Side-chain replacements in a minibinder against a TfoX/Sxy family protein

Target, a TfoX/Sxy family protein from the Terrabacteria group: MESPRLIQSHSAEAAFAELVERYRGRPGVTTGTGFGASPGLRIAGRIFAMLIQGSLVVKLPAARVDELLTSGVGQPFDAGRGRPMREWVTIPESSLGEWRPLTAEAFAFVSDRR

Starting minibinder, 73 residues: GSVYLTKKERSFLFKLELAADDYTDEELREMAREYAPDLSREDLDAIIYTVRQYFPEGVYEIVEDEILKILAQ

Folding the sequences together gives this model.
Amino acid sequence: MESPRLIQSHSAEAAFAELVERYRGRPGVTTGTGFGASPGLRIAGRIFAMLIQGSLVVKLPAARVDELLTSGVGQPFDAGRGRPMREWVTIPESSLGEWRPLTAEAFAFVSDRR
Amino acid sequence: GSVYLTKKERSFLFKLELAADDYTDEELREMAREYAPDLSREDLDAIIYTVRQYFPEGVYEIVEDEILKILAQ
């Protein structure tokens, strides 16, 4: 018997693949995380969304990240050793309904960034 | 990425890419020191400069070349 965690992990992969297809073909959009091995989405070469250990990780303005952490929709994301990033947030599969709108926010944020 | 990068090098560069316009200089320095504890302060500062100048602009070959050169000495 497969555990619920294994089933949710496959569901998370399927959900992220659907996100990728919504952005594939748009000008400037590429897939992958470059140096990383995780699935991801880039606009003009900059990552705005990726799938890390079954969760969505998106790049958003710091104030928006703070809102998501406060509401419990998101969790801190860090590149290592307990140093949470300010403009990256983890959206667990338990918040799957937020994945589409938050990815759209990240696309806009990173697209407009100079 | 480069076909000559090790898995550990790729992971480090990936983390630097994510942190390039997020972390402070000291946070980047600490991350680089955790990866390569023997780096001089001069080498750490060169990594930070390279990361901040080129990763936000998507110029990955320059970042890869310069950081690998620093790590190889």
């Amino acid at each position: 018997m497969e555990s619920p965690r294994l089933i949710q992990s496959h569901s998370a992969e399927a959900a992220f693949a659907e996100l990728v297809e919504r952005y594939r073909g748009r000008p400037g959009v590429t897939t992958g995380t470059g140096f990383g091995a995780s699935p991801g989405l880039r606009i003009a070469g900059r990552i705005f969304a990726m799938l890390i250990q079954g969760s969505l990780v998106v790049k958003l303005p710091a104030a928006r990240v703070d809102e998501l952490l406060t509401s419990g929709v998101g969790q801190p994301f860090d590149a290592g050793r307990g140093r949470p990033m300010r403009e990256w947030v983890t959206i667990p599969e338990s918040s799957l309904g937020e994945w589409r709108p938050l990815t759209a926010e990240a696309f806009a944020f990173v697209s407009d960034r100079r | 990425g480069s076909v000559y990068l090790t898995k550990k090098e790729r992971s480090f560069l990936f983390k630097l890419e994510l942190a390039a316009d997020d972390y402070t200089d000291e946070e980047l320095r600490e991350m680089a020191r955790e990866y390569a504890p023997d780096l001089s302060r001069e080498d750490l500062d060169a990594i930070i400069y390279t990361v901040r100048q080129y990763f936000p602009e998507g110029v990955y070959e320059i970042v890869e070349d310069e950081i690998l050169k620093i790590l190889a000495q």

The site on the target combines a nonpolar surface, including F35, I47, M50, F77, M85 and W88, with many basic residues, among them R42, R46, K59, R83, R86 and R113. In the starting design, binder helix 1 lays L13, F14 and L18 against the nonpolar surface, while binder E17, D21, D22 and E27 form salt bridges with the basic side chains.

Each step modifies the current lead, meaning the best design up to that point, and is compared with it. All structures, and every gain, loss or lack of change described here, are computed estimates rather than measurements.

Step 1. With D22→Y, E27→R and F55→W, the design is expected to be a much weaker binder, and the starting design remains the current lead. Binder D22, in the loop after helix 1, and E27, in helix 2, both originally pair with target R86, while binder F55, in a later loop, rests on target F35. The variant cannot be placed reliably on the target. Removing both acidic partners of R86 and adding a positive charge is a plausible cause, but the replacements are not tested separately here.

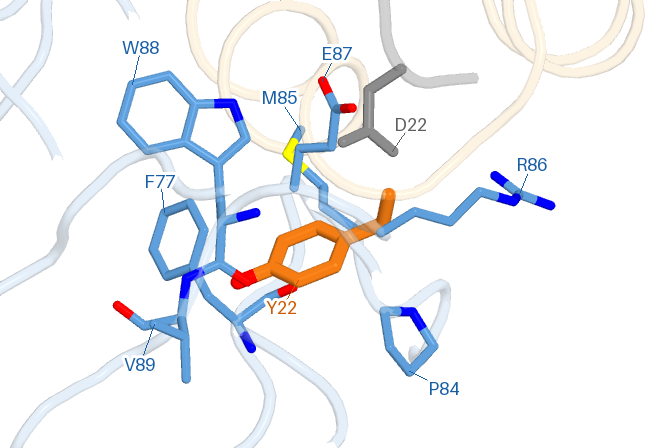
D22→Y, overlaid on the earlier pose, with the old side chain gray, the new one orange and target residues, including M85, R86 and E87, blue. Only one of the repeated predictions is pictured each time, with dashes for its possible hydrogen bonds; the discussion ignores those that don't recur across predictions.

Step 2. E64→R, in helix 4, gives a better predicted binder and becomes the current lead. Binder E64 lies against target F35, whereas R64 has no persistent target contact. Binder T50 and Y54 of helix 3 now meet F35, and binder Y60 loses its contacts with target F35 and R42. The benefit therefore seems indirect, perhaps arising from repacking around the F35 ring.

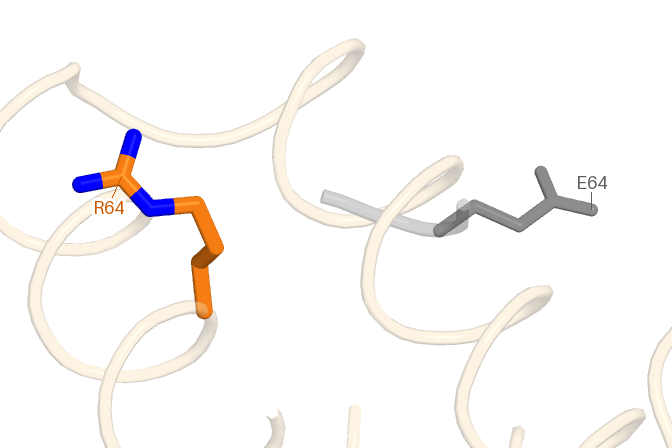
E64→R, with the old binder overlaid on the new pose and no target residue near enough to draw.

Step 3. The pair F14→Y and D22→Y makes a much poorer predicted binder and is dropped. In the current lead, binder F14 of helix 1 sits against target F35, G36 and M50, and binder D22 pairs with target R86. No dependable model of the new complex emerges. A hydroxyl in nonpolar surroundings and a lost salt bridge could each be costly. D22→Y is shared with step 1, which casts suspicion on it without isolating it.

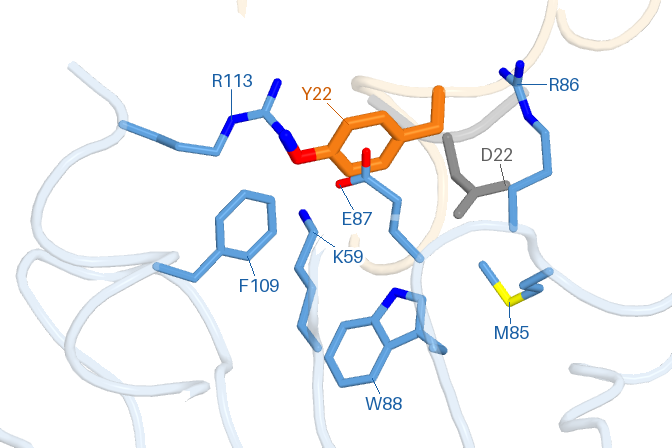
D22→Y beside target K59, M85, R86, E87, W88 and R113.

Step 4. After A20→W and G58→E, the design is expected to be a stronger binder, and both replacements are carried forward. Binder A20, in the loop after helix 1, has no lasting target contact, and W20 only grazes target R46. Position 58, in helix 4, stays off the target, while binder F14 loses its contact with target T33. An indole can lie favorably against arginine, and glutamate generally suits a helix better than glycine, but the contacts do not establish either explanation.

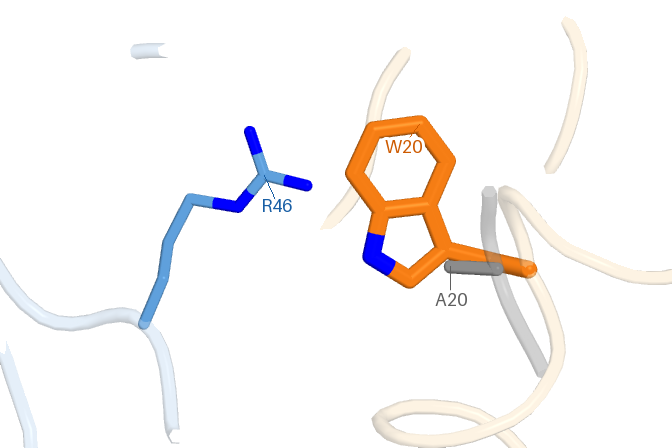
A20→W beside target R46.

Step 5. E58→M yields a much poorer predicted binder, so E58 stays. The glutamate makes no steady contact with the target, and the methionine variant has no reliable bound arrangement. The contacts do not explain the result, and loss of charge alone is an incomplete account, since earlier designs have an uncharged glycine here.

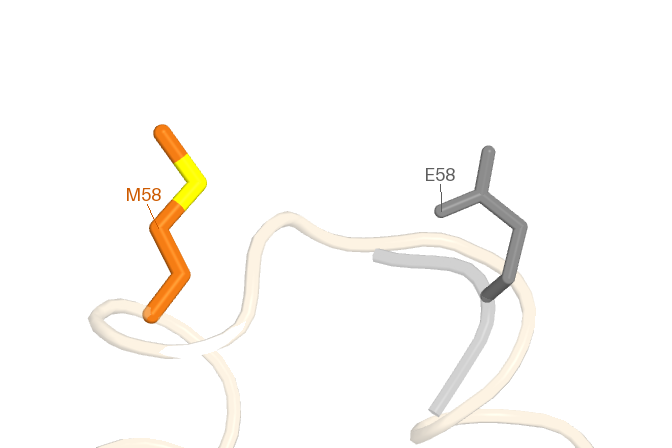
E58→M, overlaid on the earlier pose, with no target residue near enough to draw.

Step 6. Together, K15→E, R29→K and Q53→E produce a better predicted binder, which becomes the current lead. In helix 1, binder E15 keeps the contact that K15 makes with target A79 and adds a salt bridge to target R81. Positions 29 and 53, in helices 2 and 3, remain off the interface. Binder E17 gains a hydrogen bond to the target F35 backbone, and the binder L18 backbone gains one to target K59, although binder D22 loses some contact with target M85 and R86. Charge reversal beside an arginine is the most visible explanation, but the gain belongs to the set.

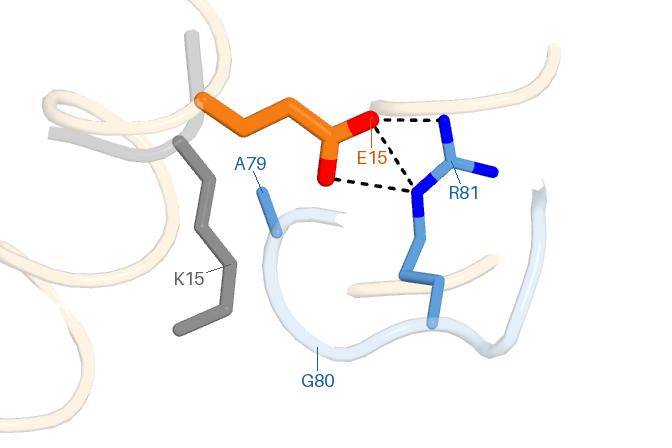
K15→E beside target A79, G80 and R81.

Step 7. The E17→R variant is expected to be a weaker binder and is not kept. Binder E17, in helix 1, touches target F35 and I47 and hydrogen-bonds to the F35 backbone. Arginine preserves the packing and bonds instead to the backbone of target T33 and G45, but it brings a positive charge close to target R42. That repulsion probably outweighs the new hydrogen bonds.

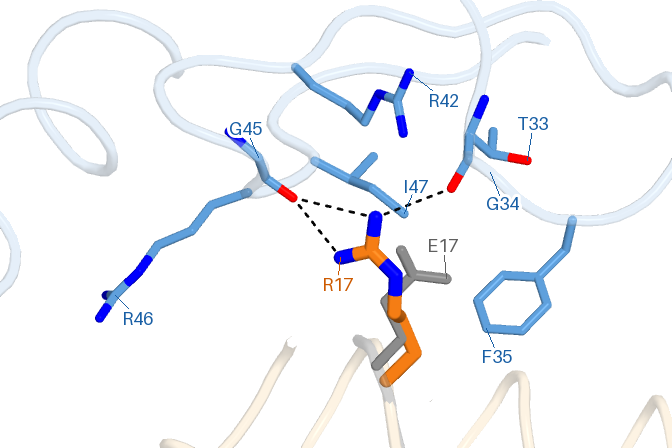
E17→R among target T33, F35, R42, G45 and I47.

Step 8. Combining E17→Y, D21→E and F55→Y gives a much poorer predicted binder, and the current lead stands. Binder Y17 still packs against target F35 and I47 but bonds to the backbone of G45 instead of F35. In the loop, binder D21 pairs with target R46, K59 and R113, whereas the longer E21 loses R113. Binder Y55 lacks the contact F55 makes with target F35, and binder L5 also leaves that ring. The penalty may be spread over these losses.

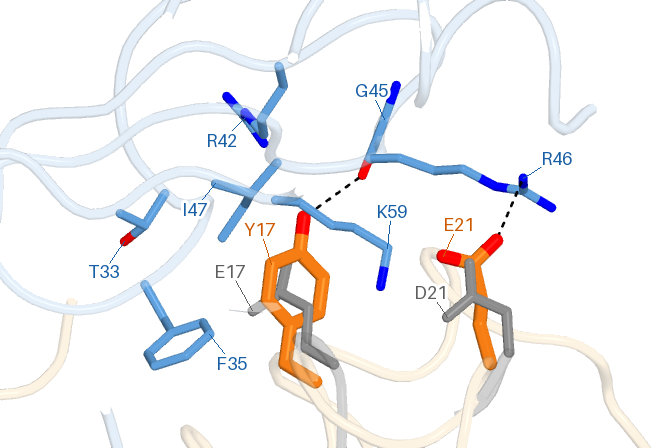
E17→Y and D21→E with target F35, R42, G45, R46, I47 and K59.

Step 9. A design carrying F14→E, E17→V and E34→W is expected to be a weaker binder and is set aside. Binder E14 stays against target F35 and G36 but lacks the phenylalanine's contact with M50. Binder V17 keeps its packing, though its side chain cannot hydrogen-bond. In helix 2, binder W34 merely lies against target R81, where E34 forms salt bridges with both R81 and R83. Each change plausibly worsens the chemical match, and their shares are unknown.

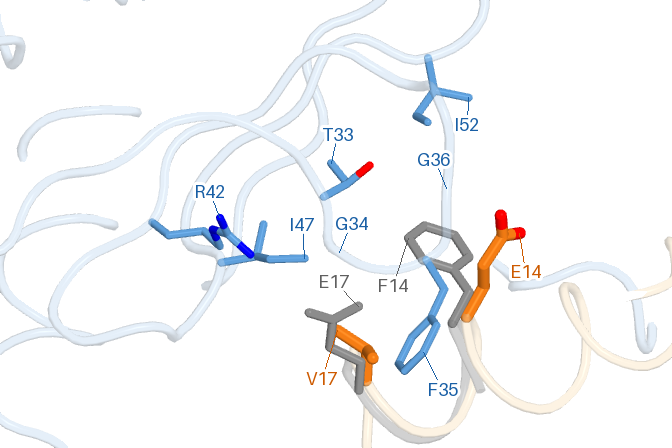
E17→V and F14→E with target F35, G36, R42, I47 and I52.

Step 10. E27→D results in a much poorer predicted binder, so E27 is retained. The glutamate reaches from binder helix 2 to form a salt bridge with target R86, while aspartate holds no persistent target contact. Binder E34 also stops packing against target R83. Because the charge is unchanged and the side chain is only one methylene shorter, reach appears critical here.

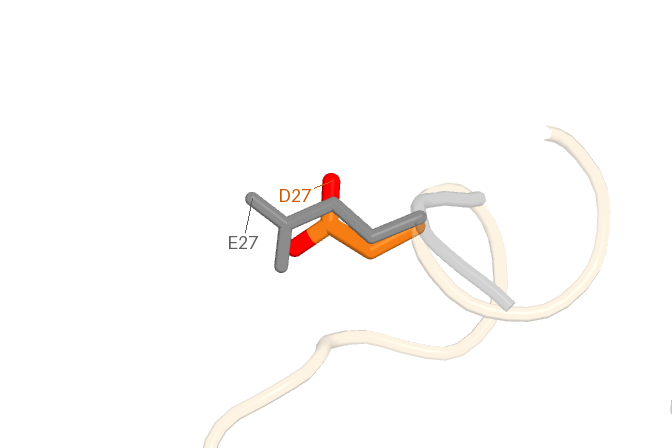
E27→D, with the old binder overlaid on the new pose and no target residue near enough to draw.

Step 11. With E17→Y and E27→W, the design is expected to be a much weaker binder, and neither is adopted. Binder Y17 remains against target F35 and I47, with its hydrogen bond moving to the T33 backbone. Binder W27 offers no contact in place of the salt bridge to target R86, and binder D21 loses target R46. Step 10 suggests that the change at position 27 could suffice, although the tyrosine may contribute.

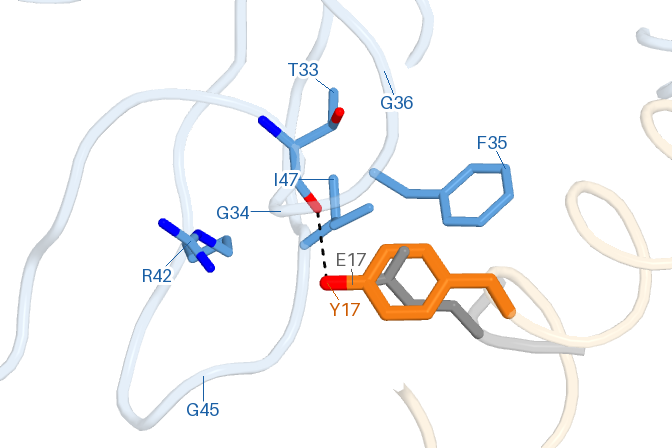
E17→Y among target T33, G34, F35, R42 and I47.

Step 12. E34→Q leaves predicted binding about the same, and the current lead keeps E34. The salt bridges to target R81 and R83 give way to a hydrogen bond and packing with R81 alone. A neutral polar side chain of similar length thus seems adequate, which shows that a salt bridge in a model need not be essential.

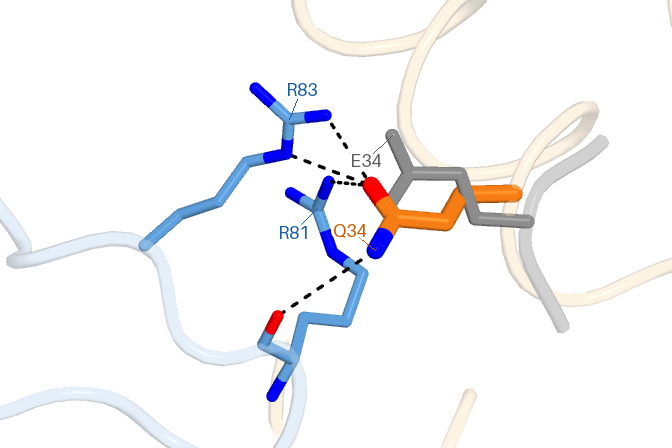
E34→Q beside target R81 and R83.

Step 13. The set W20→V, K29→R and V51→A gives a comparable predicted binder and is not carried forward. Binder W20 lies against target R46 in the current lead, whereas V20 makes no lasting contact, and positions 29 and 51, in helices 2 and 3, stay off the target. The salt bridge from binder D21 to target R46 and the backbone bond from binder L18 to target K59 also disappear. These contacts appear dispensable, unless the other replacements compensate.

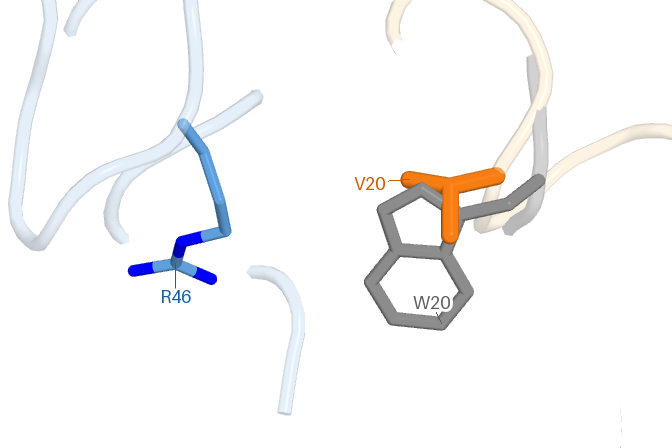
W20→V beside target R46.

Step 14. Introducing F14→L, Y23→F and E30→R makes a much poorer predicted binder, which is discarded. Binder L14 touches only target G36, losing the ring's contacts with F35 and M50. Binder loop residue 23 moves from target M85 to R83. In helix 2, binder R30 scarcely meets target R83, the salt-bridge partner of E30. Binder E15 switches from target R81 to R83, and binder D38 takes up R81. Reduced nonpolar packing and charge reversal beside arginines are both likely burdens.

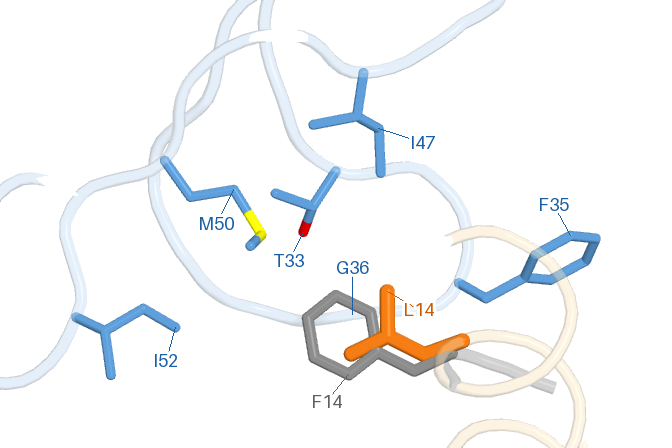
F14→L among target F35, G36, I47, M50 and I52.

Step 15. The E27→Y variant is expected to be a much weaker binder, and the current lead is unchanged. Tyrosine only brushes target R81 and M85 and cannot reproduce the salt bridge to R86. The backbone bond from binder D22 to target R86 is also lost. Taken with step 10, this suggests that position 27 needs both negative charge and sufficient length.

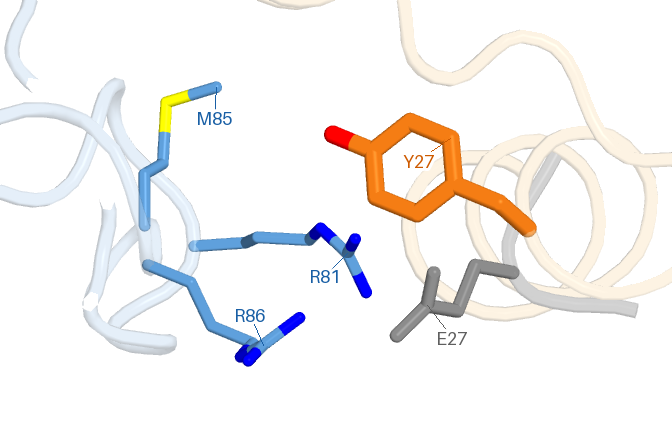
E27→Y beside target R81, M85 and R86.

Step 16. E15→L gives a poorer predicted binder and is not retained. Binder E15 touches target A79 and pairs with R81, whereas leucine only packs against R81. Binder E17 also loses its contacts with target F35, while binder D22 gains backbone partners at target R86 and E87. Nonpolar contact with the arginine apparently does not substitute for charge pairing.

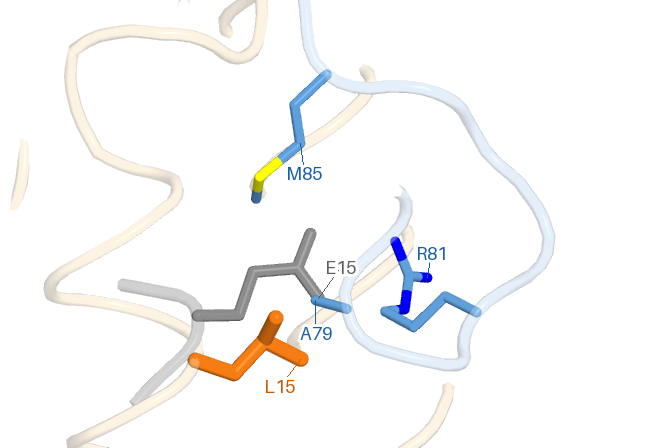
E15→L beside target A79, R81 and M85.

Step 17. After E15→G, the design is expected to be a weaker binder, so E15 stays. Glycine gives up the contacts with target A79 and R81, and binder E34 no longer packs against target R81 and R83, although binder Y23 gains a hydrogen bond to R81. Glycine may also loosen helix 1, but the missing salt bridge is the simplest explanation shared with leucine.

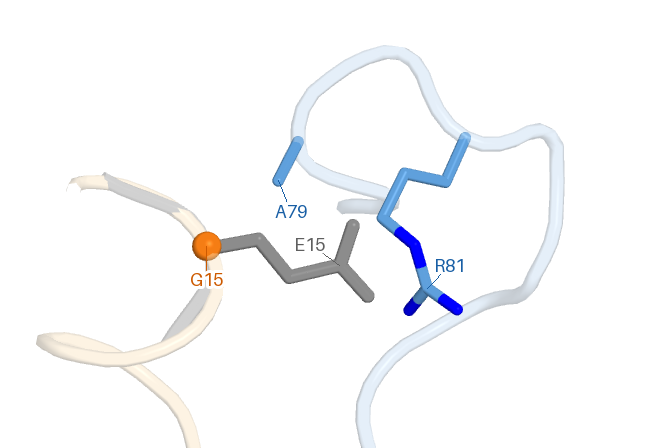
E15→G beside target A79 and R81.

Step 18. L5→Y with L18→I produces a much poorer predicted binder, and neither is kept. In the N-terminal loop, binder Y5 touches target F35 as L5 does. In helix 1, binder I18 retains target M50, F77 and W88 but loses M85 and the backbone bond to K59. The binder shifts on the target, and its F14 leaves target F35 and G36. The β-branched isoleucine may fit this surface less well, though the larger residue at position 5 could also drive the shift.

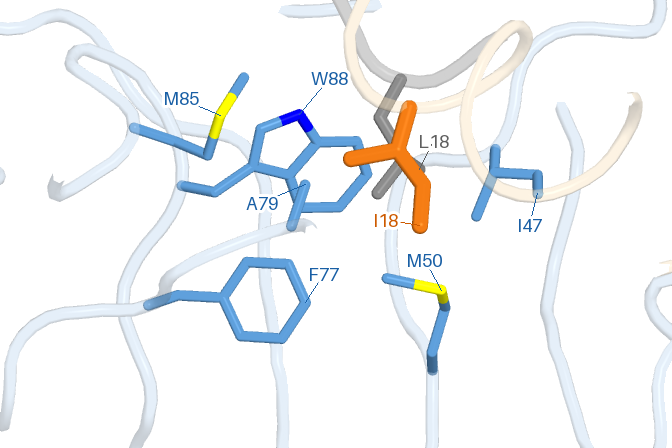
L18→I among target M50, F77, M85 and W88.

The best design overall is the one from step 6, which carries K15→E, A20→W, R29→K, Q53→E, G58→E and E64→R. It is a much better predicted binder than the starting design, and its interface is modelled with confidence.

Final sequence: GSVYLTKKERSFLFELELAWDDYTDEELKEMAREYAPDLSREDLDAIIYTVREYFPEEVYEIVRDEILKILAQ

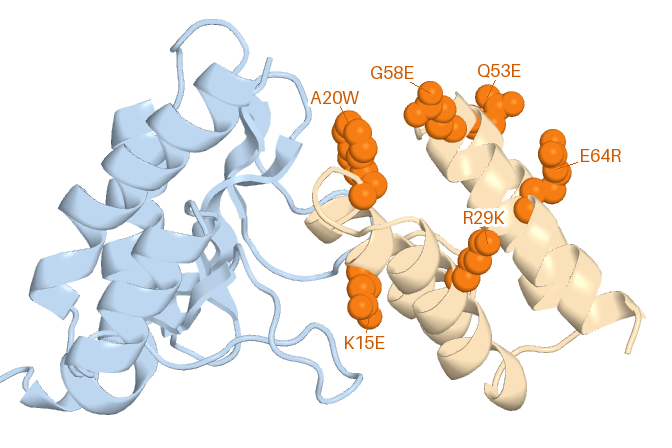
The whole final complex, with the target pale blue, the binder pale orange and side chains that differ from the start as orange spheres.

The predictions favor a binder with a nonpolar center and acidic surroundings. At the center, binder F14 covers target F35, G36 and M50, and binder L18 meets target M50, F77, M85 and W88. Binder L5, L13, T50, Y54 and F55 also gather around target F35. Phenylalanine at 14 and leucine at 18 are the best-supported choices, although their alternatives appear only alongside other replacements.

Around this center, the clearest preferences are for glutamate at binder position 27, reaching target R86, and at position 15, pairing with target R81. Glutamate is also favored over arginine at binder position 17, near target R42. Binder D21, D22 and E30 engage further basic residues and are worth keeping, on the less direct evidence of combined replacements. Binder position 34 accepts glutamine, and position 20 appears tolerant. The predictions argue against placing positive charge beside the target's arginines, shortening E27 or exchanging it for an aromatic residue, and assuming that positions without target contacts are free to vary, since methionine at binder position 58 sharply lowers predicted binding.